This site on a DUF302 domain-containing protein from Bacillaceae poses a problem of mixed chemistry. Its strands, helices and loops present aromatic and aliphatic side chains among lysines and glutamates, so a binder has to cover greasy surface without stranding the charges beside it.

The target sequence is: MQFHYTVISPYAMEETLQKTEAALQEDGFGVLWRFDVAEKLQSKGLPFSHELQILEVCNPEEAHRVLAHNMMASYFLPCKIAVYTEREQVHIGMVKPTALISMLDTDELKQFAEDVERRIALAIDKVVQ

The starting design, a 76-residue minibinder, is: GDDDDDDDDDEEAARMLRELQEIRDDYAKNGKMSKDDERRLVKLLEQFMGMLESNSPEMALVFQMITELLRILLID

In silico complex, binder last:
Amino acid sequence: MQFHYTVISPYAMEETLQKTEAALQEDGFGVLWRFDVAEKLQSKGLPFSHELQILEVCNPEEAHRVLAHNMMASYFLPCKIAVYTEREQVHIGMVKPTALISMLDTDELKQFAEDVERRIALAIDKVVQ
Amino acid sequence: GDDDDDDDDDEEAARMLRELQEIRDDYAKNGKMSKDDERRLVKLLEQFMGMLESNSPEMALVFQMITELLRILLID
């Protein structure tokens, strides 16, 4: 079983990022924070040949509800989406919440992780349609 | 030569987690990530990007630890 869900974007990096944020917002996921990894590594003189940005995304109402129920949800929230170049193609991917939760051995959060994973995967799919 | 099985994804993920743990422990001890550990972290990120076909669920933890350590690098 793959630990991640990843698709290839037909758009360049900047347009992929804009479309990804828009698709997530349509499904109630706000982008809390955006981290340009490649830019930071290069600014520190660390060689890195890919473009890579990480988006941290959250549906605030759902996060509040699940954290009030079980604080272990904080181990995989906010969700992280990587947008990056590999072999001249732009990828949109996430580590699966269900893969993370499988290592925590808690059944309480399984349904929540499945739901978040499904919804973010659908949002990612909308970008590449 | 006879190479041991170096395509075992579970063993590779475990090794990456141990190396990430070492970097985290060094940071906790020193309050700062050394330049050598910064380079190790970048190499681990590149290794992770080359292992996306892995079936090891531990790779999810590898990504989580890499991103947490990258966040520390941002602050420093």
């Amino acid at each position: 079983m793959q630990f991640h869900y990843t698709v290839i974007s037909p758009y360049a990096m900047e347009e992929t990022l804009q479309k990804t944020e828009a698709a997530l917002q349509e499904d109630g996921f706000g982008v809390l924070w955006r981290f340009d990894v490649a830019e930071k590594l290069q600014s520190k003189g660390l060689p890195f040949s890919h473009e890579l940005q990480i988006l941290e995304v959250c549906n605030p109402e759902e996060a509040h509800r699940v954290l009030a129920h079980n604080m272990m949800a904080s181990y995989f929230l906010p969700c992280k989406i990587a947008v990056y170049t590999e072999r001249e193609q732009v990828h949109i991917g996430m580590v699966k919440p269900t893969a993370l939760i499988s290592m925590l051995d808690t059944d309480e959060l399984k349904q929540f992780a499945e739901d978040v994973e499904r919804r973010i995967a659908l949002a990612i799919d909308k970008v590449v349609q | 030569g006879d190479d041991d099985d170096d395509d075992d994804d579970d063993e590779e993920a475990a090794r990456m987690l141990r190396e990430l743990q070492e970097i985290r422990d060094d940071y906790a001890k020193n309050g700062k990530m050394s330049k050598d550990d910064e380079r190790r972290l970048v190499k681990l990120l590149e290794q992770f990007m080359g292992m996306l076909e892995s079936n090891s669920p531990e790779m999810a933890l590898v990504f989580q630890m890499i991103t947490e350590l990258l966040r520390i690098l941002l602050i420093d």

The binder meets the site with its second and third helices and the loop between them. Each trial alters the parent sequence, meaning the best design so far. All structures here are predicted, and the binding outcomes are computed from their interfaces rather than measured.

In trial 1, with L52K/F63L, the predicted bond with the target is far weaker than in the parent sequence. Binder Leu52 lies against target Phe3 and His4. Lysine keeps the backbone hydrogen bond to His4 and adds polar links to target Tyr84 and Glu86, but gives up the packing. Binder Phe63, shortened to leucine, still touches target Val95 but lets go of Lys80, and binder Lys35 loses its hydrogen bond to target Lys44. The new polar contacts apparently cannot pay for these losses.

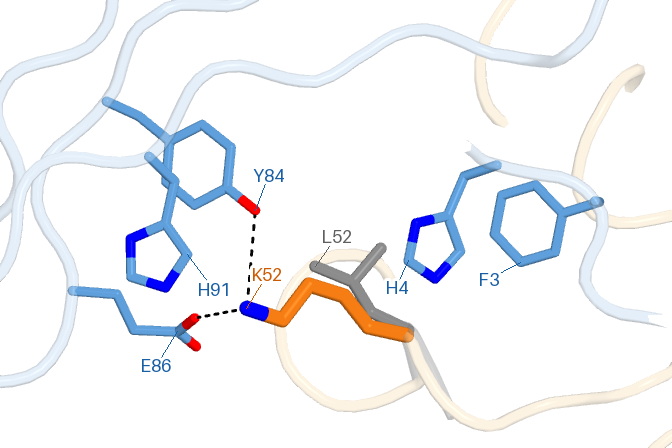
L52K near target Phe3, His4, Tyr84 and Glu86, with the old side chain gray, the new one orange and target residues blue. Each close-up shows one of several predicted models, with close polar atoms joined by dashes; only those that persist from model to model count as bonds in the text.

In terms of predicted binding, L45I/N55V in trial 2 makes the binder inferior to the parent sequence. On the second helix, Leu45 reaches both Phe48 and Leu52 of the target, whereas isoleucine, branching closer to the backbone, reaches only Phe48. In the binder's loop, valine cannot make the hydrogen bond from Asn55 to the backbone of target Met1. Either loss could be responsible.

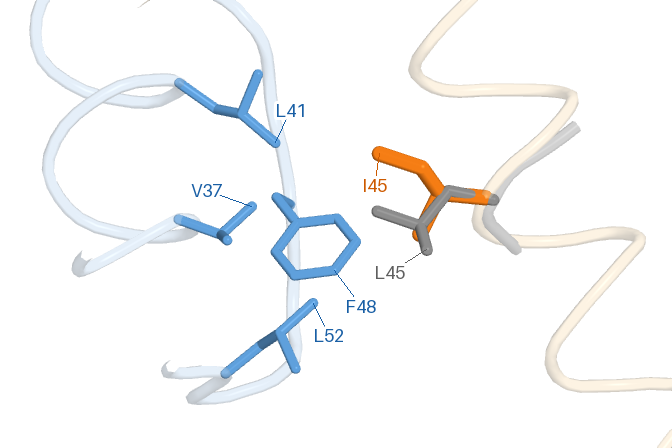
L45I beside target Phe48 and Leu52.

For trial 3, L52N/N55W/S56F/T67Q, the computed verdict is strongly detrimental. The binder can no longer be placed reliably, so only the old contacts can be read. Three changes remodel the loop that holds the target's Met1, Phe3 and His4, and the fourth replaces binder Thr67, which rests on target Ile54 and Lys80. Two new aromatics may overcrowd the loop, but that is a guess.

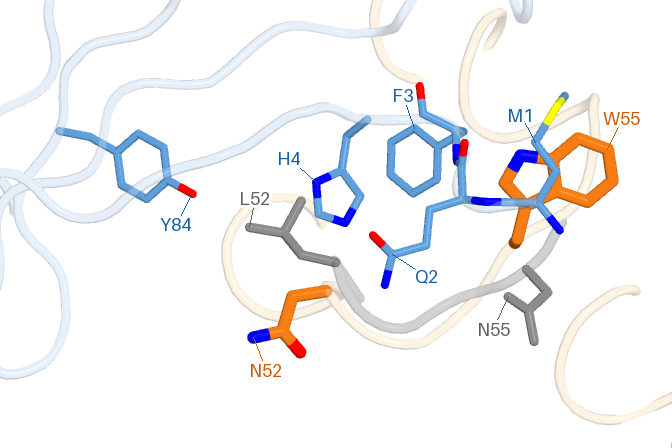
L52N and N55W by target Met1, Phe3 and His4.

Trial 4 is E38Q/Q64M, and predicted binding holds steady. Glutamine at binder position 38 forfeits the salt bridge to target Lys44 while staying against Leu46. Methionine at 64, on the third helix, keeps contact with target Leu100 and adds Lys80. The salt bridge may be dispensable, or the extra packing may offset its loss. The parent sequence stays.

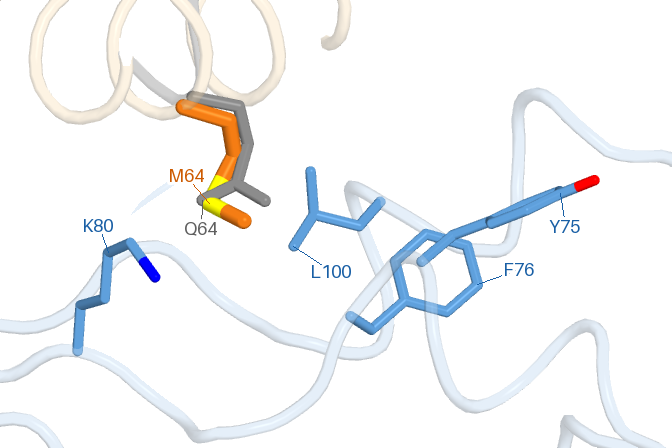
Q64M with target Lys80 and Leu100.

V42T/M59E/L73G/D76G, in trial 5, produces much looser predicted binding, with no dependable model of the complex. The changes put a hydroxyl where binder Val42 meets target Leu41 and Leu46, and a charge where binder Met59 meets target Phe3. They also remove the leucine lying on target Lys44 and leave two glycines near the binder's end, which could fray the helix. Any of these could contribute.

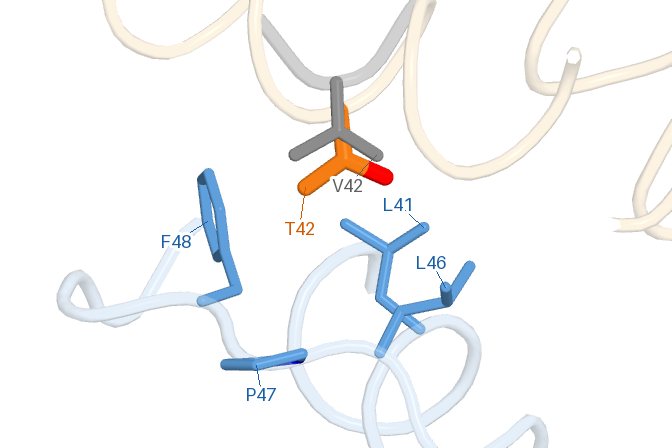
V42T next to target Leu41 and Leu46.

With E38N/L52S/T67D/R71W in trial 6, the modelled interaction suffers. Binder Asp67 forms a salt bridge with target Lys80, but also sits near the like charge of Glu56 and loses threonine's contact with Ile54. Binder Trp71 settles on target Trp33 at the cost of arginine's salt bridge to Glu56, so that acid trades a partner for a repulsive neighbor. Meanwhile binder Asn38 has no bridge to target Lys44, and Ser52 keeps only its backbone hydrogen bond to target His4.

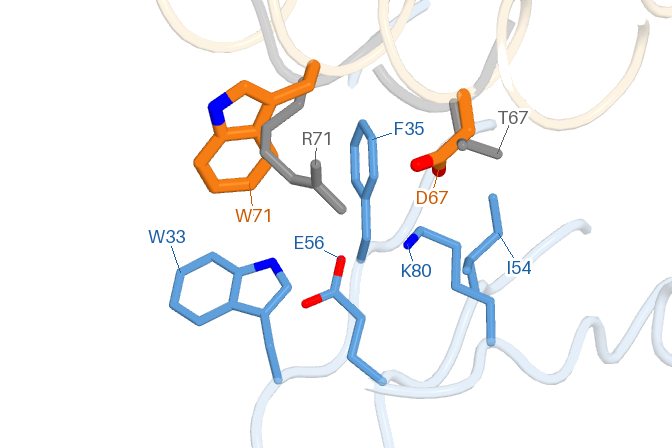
R71W and T67D among target Trp33, Ile54, Glu56 and Lys80.

In the E58N/A60G variant of trial 7, the bond with the target is predicted to be weaker. Binder position 58 only grazes target Met103, whether as glutamate or asparagine. The methyl of binder Ala60, however, rests on target Leu100, and glycine leaves just glancing contacts. Since glycine also tends to destabilize helices, it is the likelier culprit, though it is not tested alone.

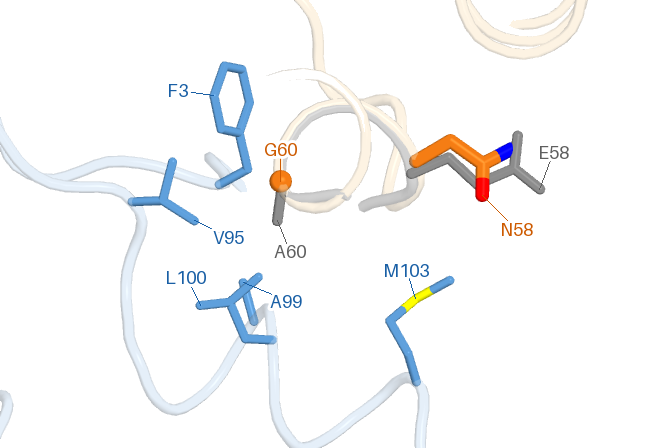
A60G and E58N near target Phe3, Leu100 and Met103.

In trial 8, E46Q/Q64V/L74E/D76Q presumably makes the binder superior to the parent sequence in predicted binding. Binder Glu74 preserves leucine's packing on target Trp33 and Phe35, and adds a hydrogen bond to Trp33 and a backbone hydrogen bond to Lys40. That makes chemical sense, since an indole offers both a nonpolar face and an NH donor. Binder Val64 touches target Lys80 as well as Leu100, Gln46 stays on target Phe48, and Gln76 makes only slight contact.

Nearby, binder Ala60 picks up target Phe3 and binder Phe63 picks up Ile54, although binder Glu38 slips off Leu46. The credit belongs to the set, and all four changes enter the parent sequence.

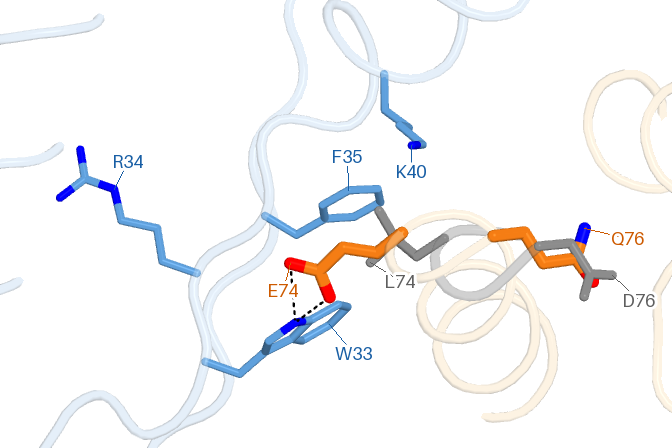
L74E and D76Q by target Trp33, Phe35 and Lys40.

Trial 9, E38W/V42H/A60L/T67W, is computed to be strongly detrimental. No trustworthy binding position emerges. Every change adds bulk, including at three compact binder residues that already touch the target: Val42 on Leu41 and Leu46, Ala60 on Phe3 and Leu100, and Thr67 on Trp33 and Lys80. Crowding is plausible, and tryptophan at 38 also removes the charge that pairs with target Lys44.

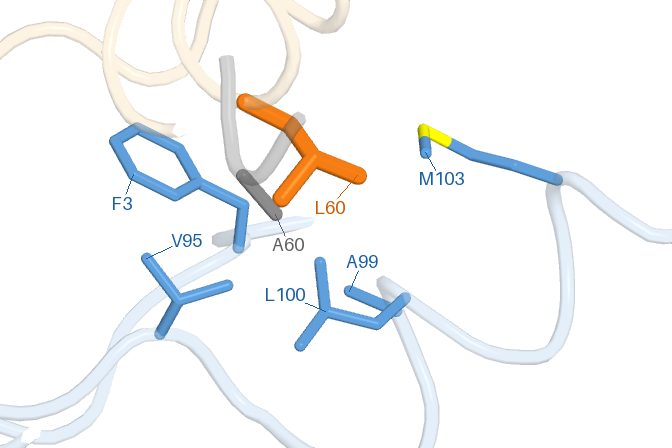
A60L facing target Phe3, Val95 and Leu100.

Trial 10 brings L45Y/Q76L, and predicted binding deteriorates. Binder Tyr45 keeps both of leucine's partners, target Phe48 and Leu52, but its neighbors lose out: binder Gln46 leaves target Phe48, and binder Met49 leaves Phe48 and His50. The larger ring may be displacing this stretch of helix, at a cost that small gains elsewhere do not cover. Binder position 76 remains marginal as leucine.

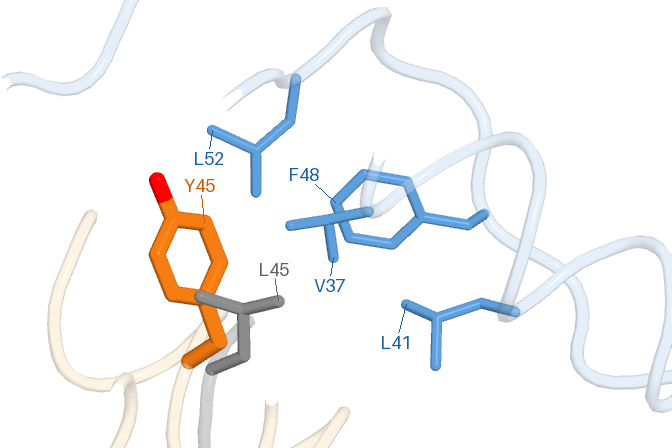
L45Y against target Phe48 and Leu52.

E53R/S56A/F63Y/L70F, in trial 11, yields far looser predicted binding and leaves the binder's placement uncertain. Binder positions 53 and 56 hardly touch the target beforehand, whereas Phe63 sits among target Ile54, Lys80 and Val95, and Leu70 lies on target Phe35 and Val37. An added hydroxyl or a larger ring may fit these spots poorly, but without new contacts to inspect the cause stays open.

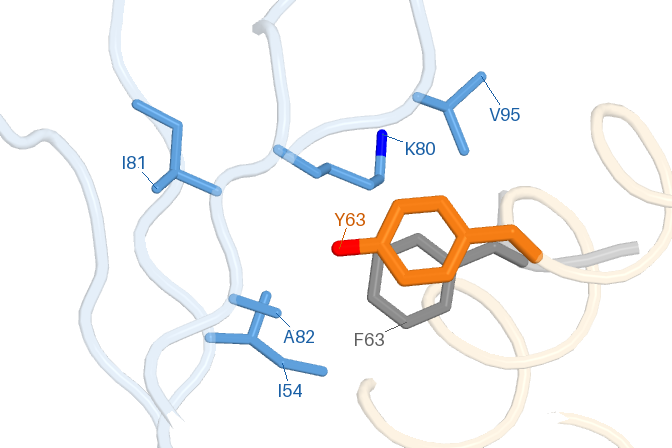
F63Y among target Ile54, Lys80 and Val95.

With L61M/L73V in trial 12, the predicted interaction is essentially unaffected. Binder Met61 keeps leucine's contact with target Met103 and adds Leu100, while binder Val73 still lies on target Lys44. Both sites seem to accept a conservative nonpolar swap, and neither change is carried forward.

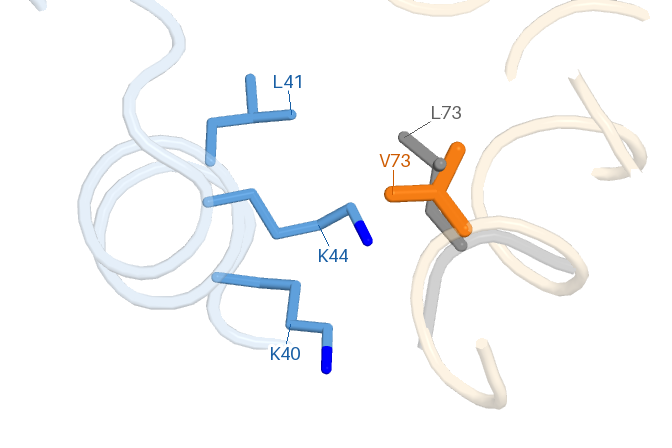
L73V alongside target Lys40, Leu41 and Lys44.

In trial 13, with E38K/N55V, the modelled bond with the target is far weaker. Binder Lys38 touches target Leu46 but puts a positive charge where the partner of target Lys44 used to be. Binder Val55 trades a hydrogen bond to target Met1 for packing, and binder Leu73 and Glu74 lose contacts with target Lys44 and Lys40, respectively. Neutral Gln38 was tolerated earlier, so charge reversal is a reasonable suspect, though N55V has now appeared in two weaker variants.

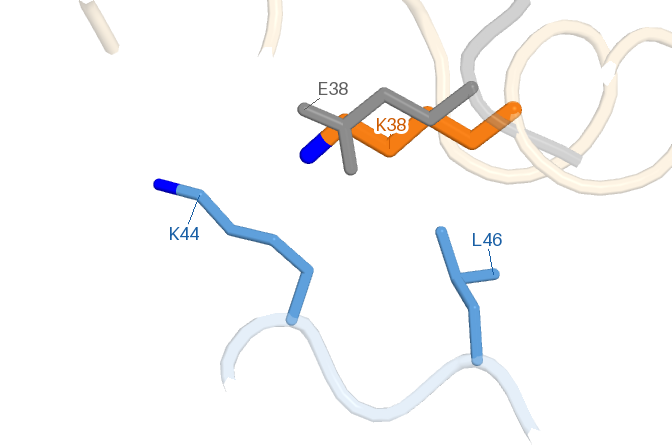
E38K near target Lys44 and Leu46.

As for trial 14, V42A/R71K is expected to make the binder superior to the parent sequence. Binder Ala42 still touches target Leu41 and Leu46, and Lys71, like arginine, lies on target Trp33 and pairs with Glu56. The gains appear along the second helix: Glu38 now packs against target Lys44, Arg39 meets target Leu46, and Gln46 hydrogen-bonds to the backbone of target Ser49. The smaller alanine may let this helix sit closer, although its effect cannot be separated from lysine's. Both changes join the parent sequence.

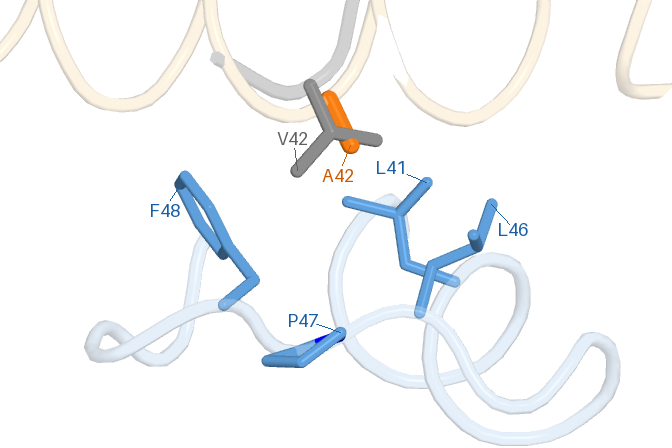
V42A against target Leu41 and Leu46.

For R39F/L73Y in trial 15, the computed verdict is detrimental. Binder Phe39 contacts target Leu46 just as arginine does, and Tyr73 adds target Leu41 to Lys40 and Lys44. Yet binder Glu38 stops packing on Lys44, and Gln76 loses its backbone hydrogen bond to Lys40. The aromatics may be disturbing the fit around these two target lysines.

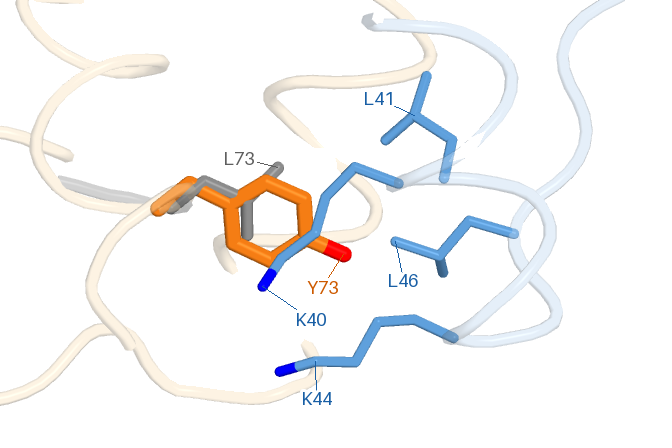
L73Y among target Lys40, Leu41 and Lys44.

Trial 16 makes F48L/L61A, and predicted binding declines. Binder Leu48 still touches target Phe3, binder Ala61 still touches target Met103, and a few contacts even appear elsewhere, so the contacts do not explain the result. Both side chains shrink, and they may simply bury less surface.

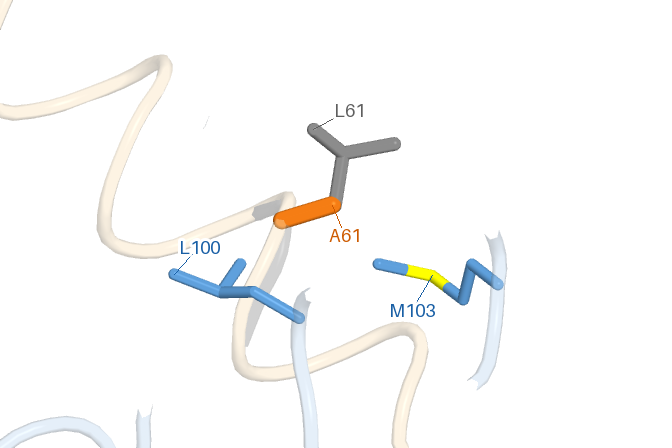
L61A beside target Leu100 and Met103.

The best design overall comes from trial 14. It carries V42A/E46Q/Q64V/R71K/L74E/D76Q and is predicted to bind better than the start, with a confidently modelled interface.

Its sequence is: GDDDDDDDDDEEAARMLRELQEIRDDYAKNGKMSKDDERRLAKLLQQFMGMLESNSPEMALVFVMITELLKILEIQ

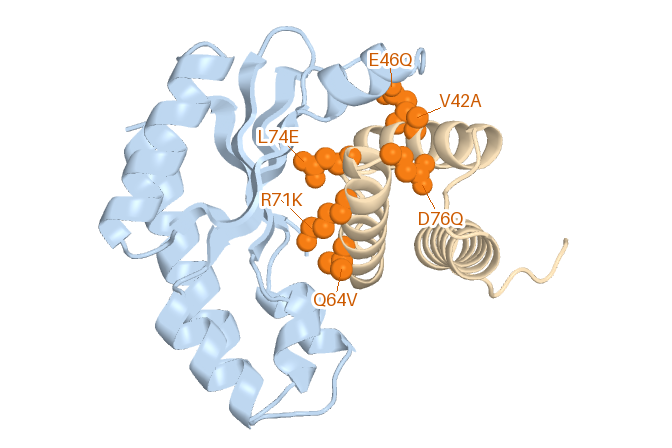
The whole final complex, with the target pale blue, the binder pale orange and side chains that differ from the start as orange spheres.

Bearing in mind that every trial combines changes, the predictions favor a closely fitted nonpolar core. On the binder, that means Leu45 and Met49 against target Phe48, and Phe48, Met59 and Ala60 around target Phe3. It also means leucine at 52 by target His4, phenylalanine at 63 on target Ile54, Lys80 and Val95, and leucine at 70 on target Phe35 and Val37. Binder positions 42, 60 and 67 appear to want compact side chains, while 61, 64 and 73 accept medium-sized nonpolar ones.

Around that core, the predictions favor matched polar partners: binder Glu38 for target Lys44, Gln46 for Ser49 and His50, Asn55 for the Met1 backbone, a positive residue at 71 for Glu56, and Glu74 for Trp33. They argue against added aromatic bulk, glycine in the contacting helices, a positive charge facing target Lys44, an acid beside target Glu56, and giving up nonpolar packing to gain a salt bridge.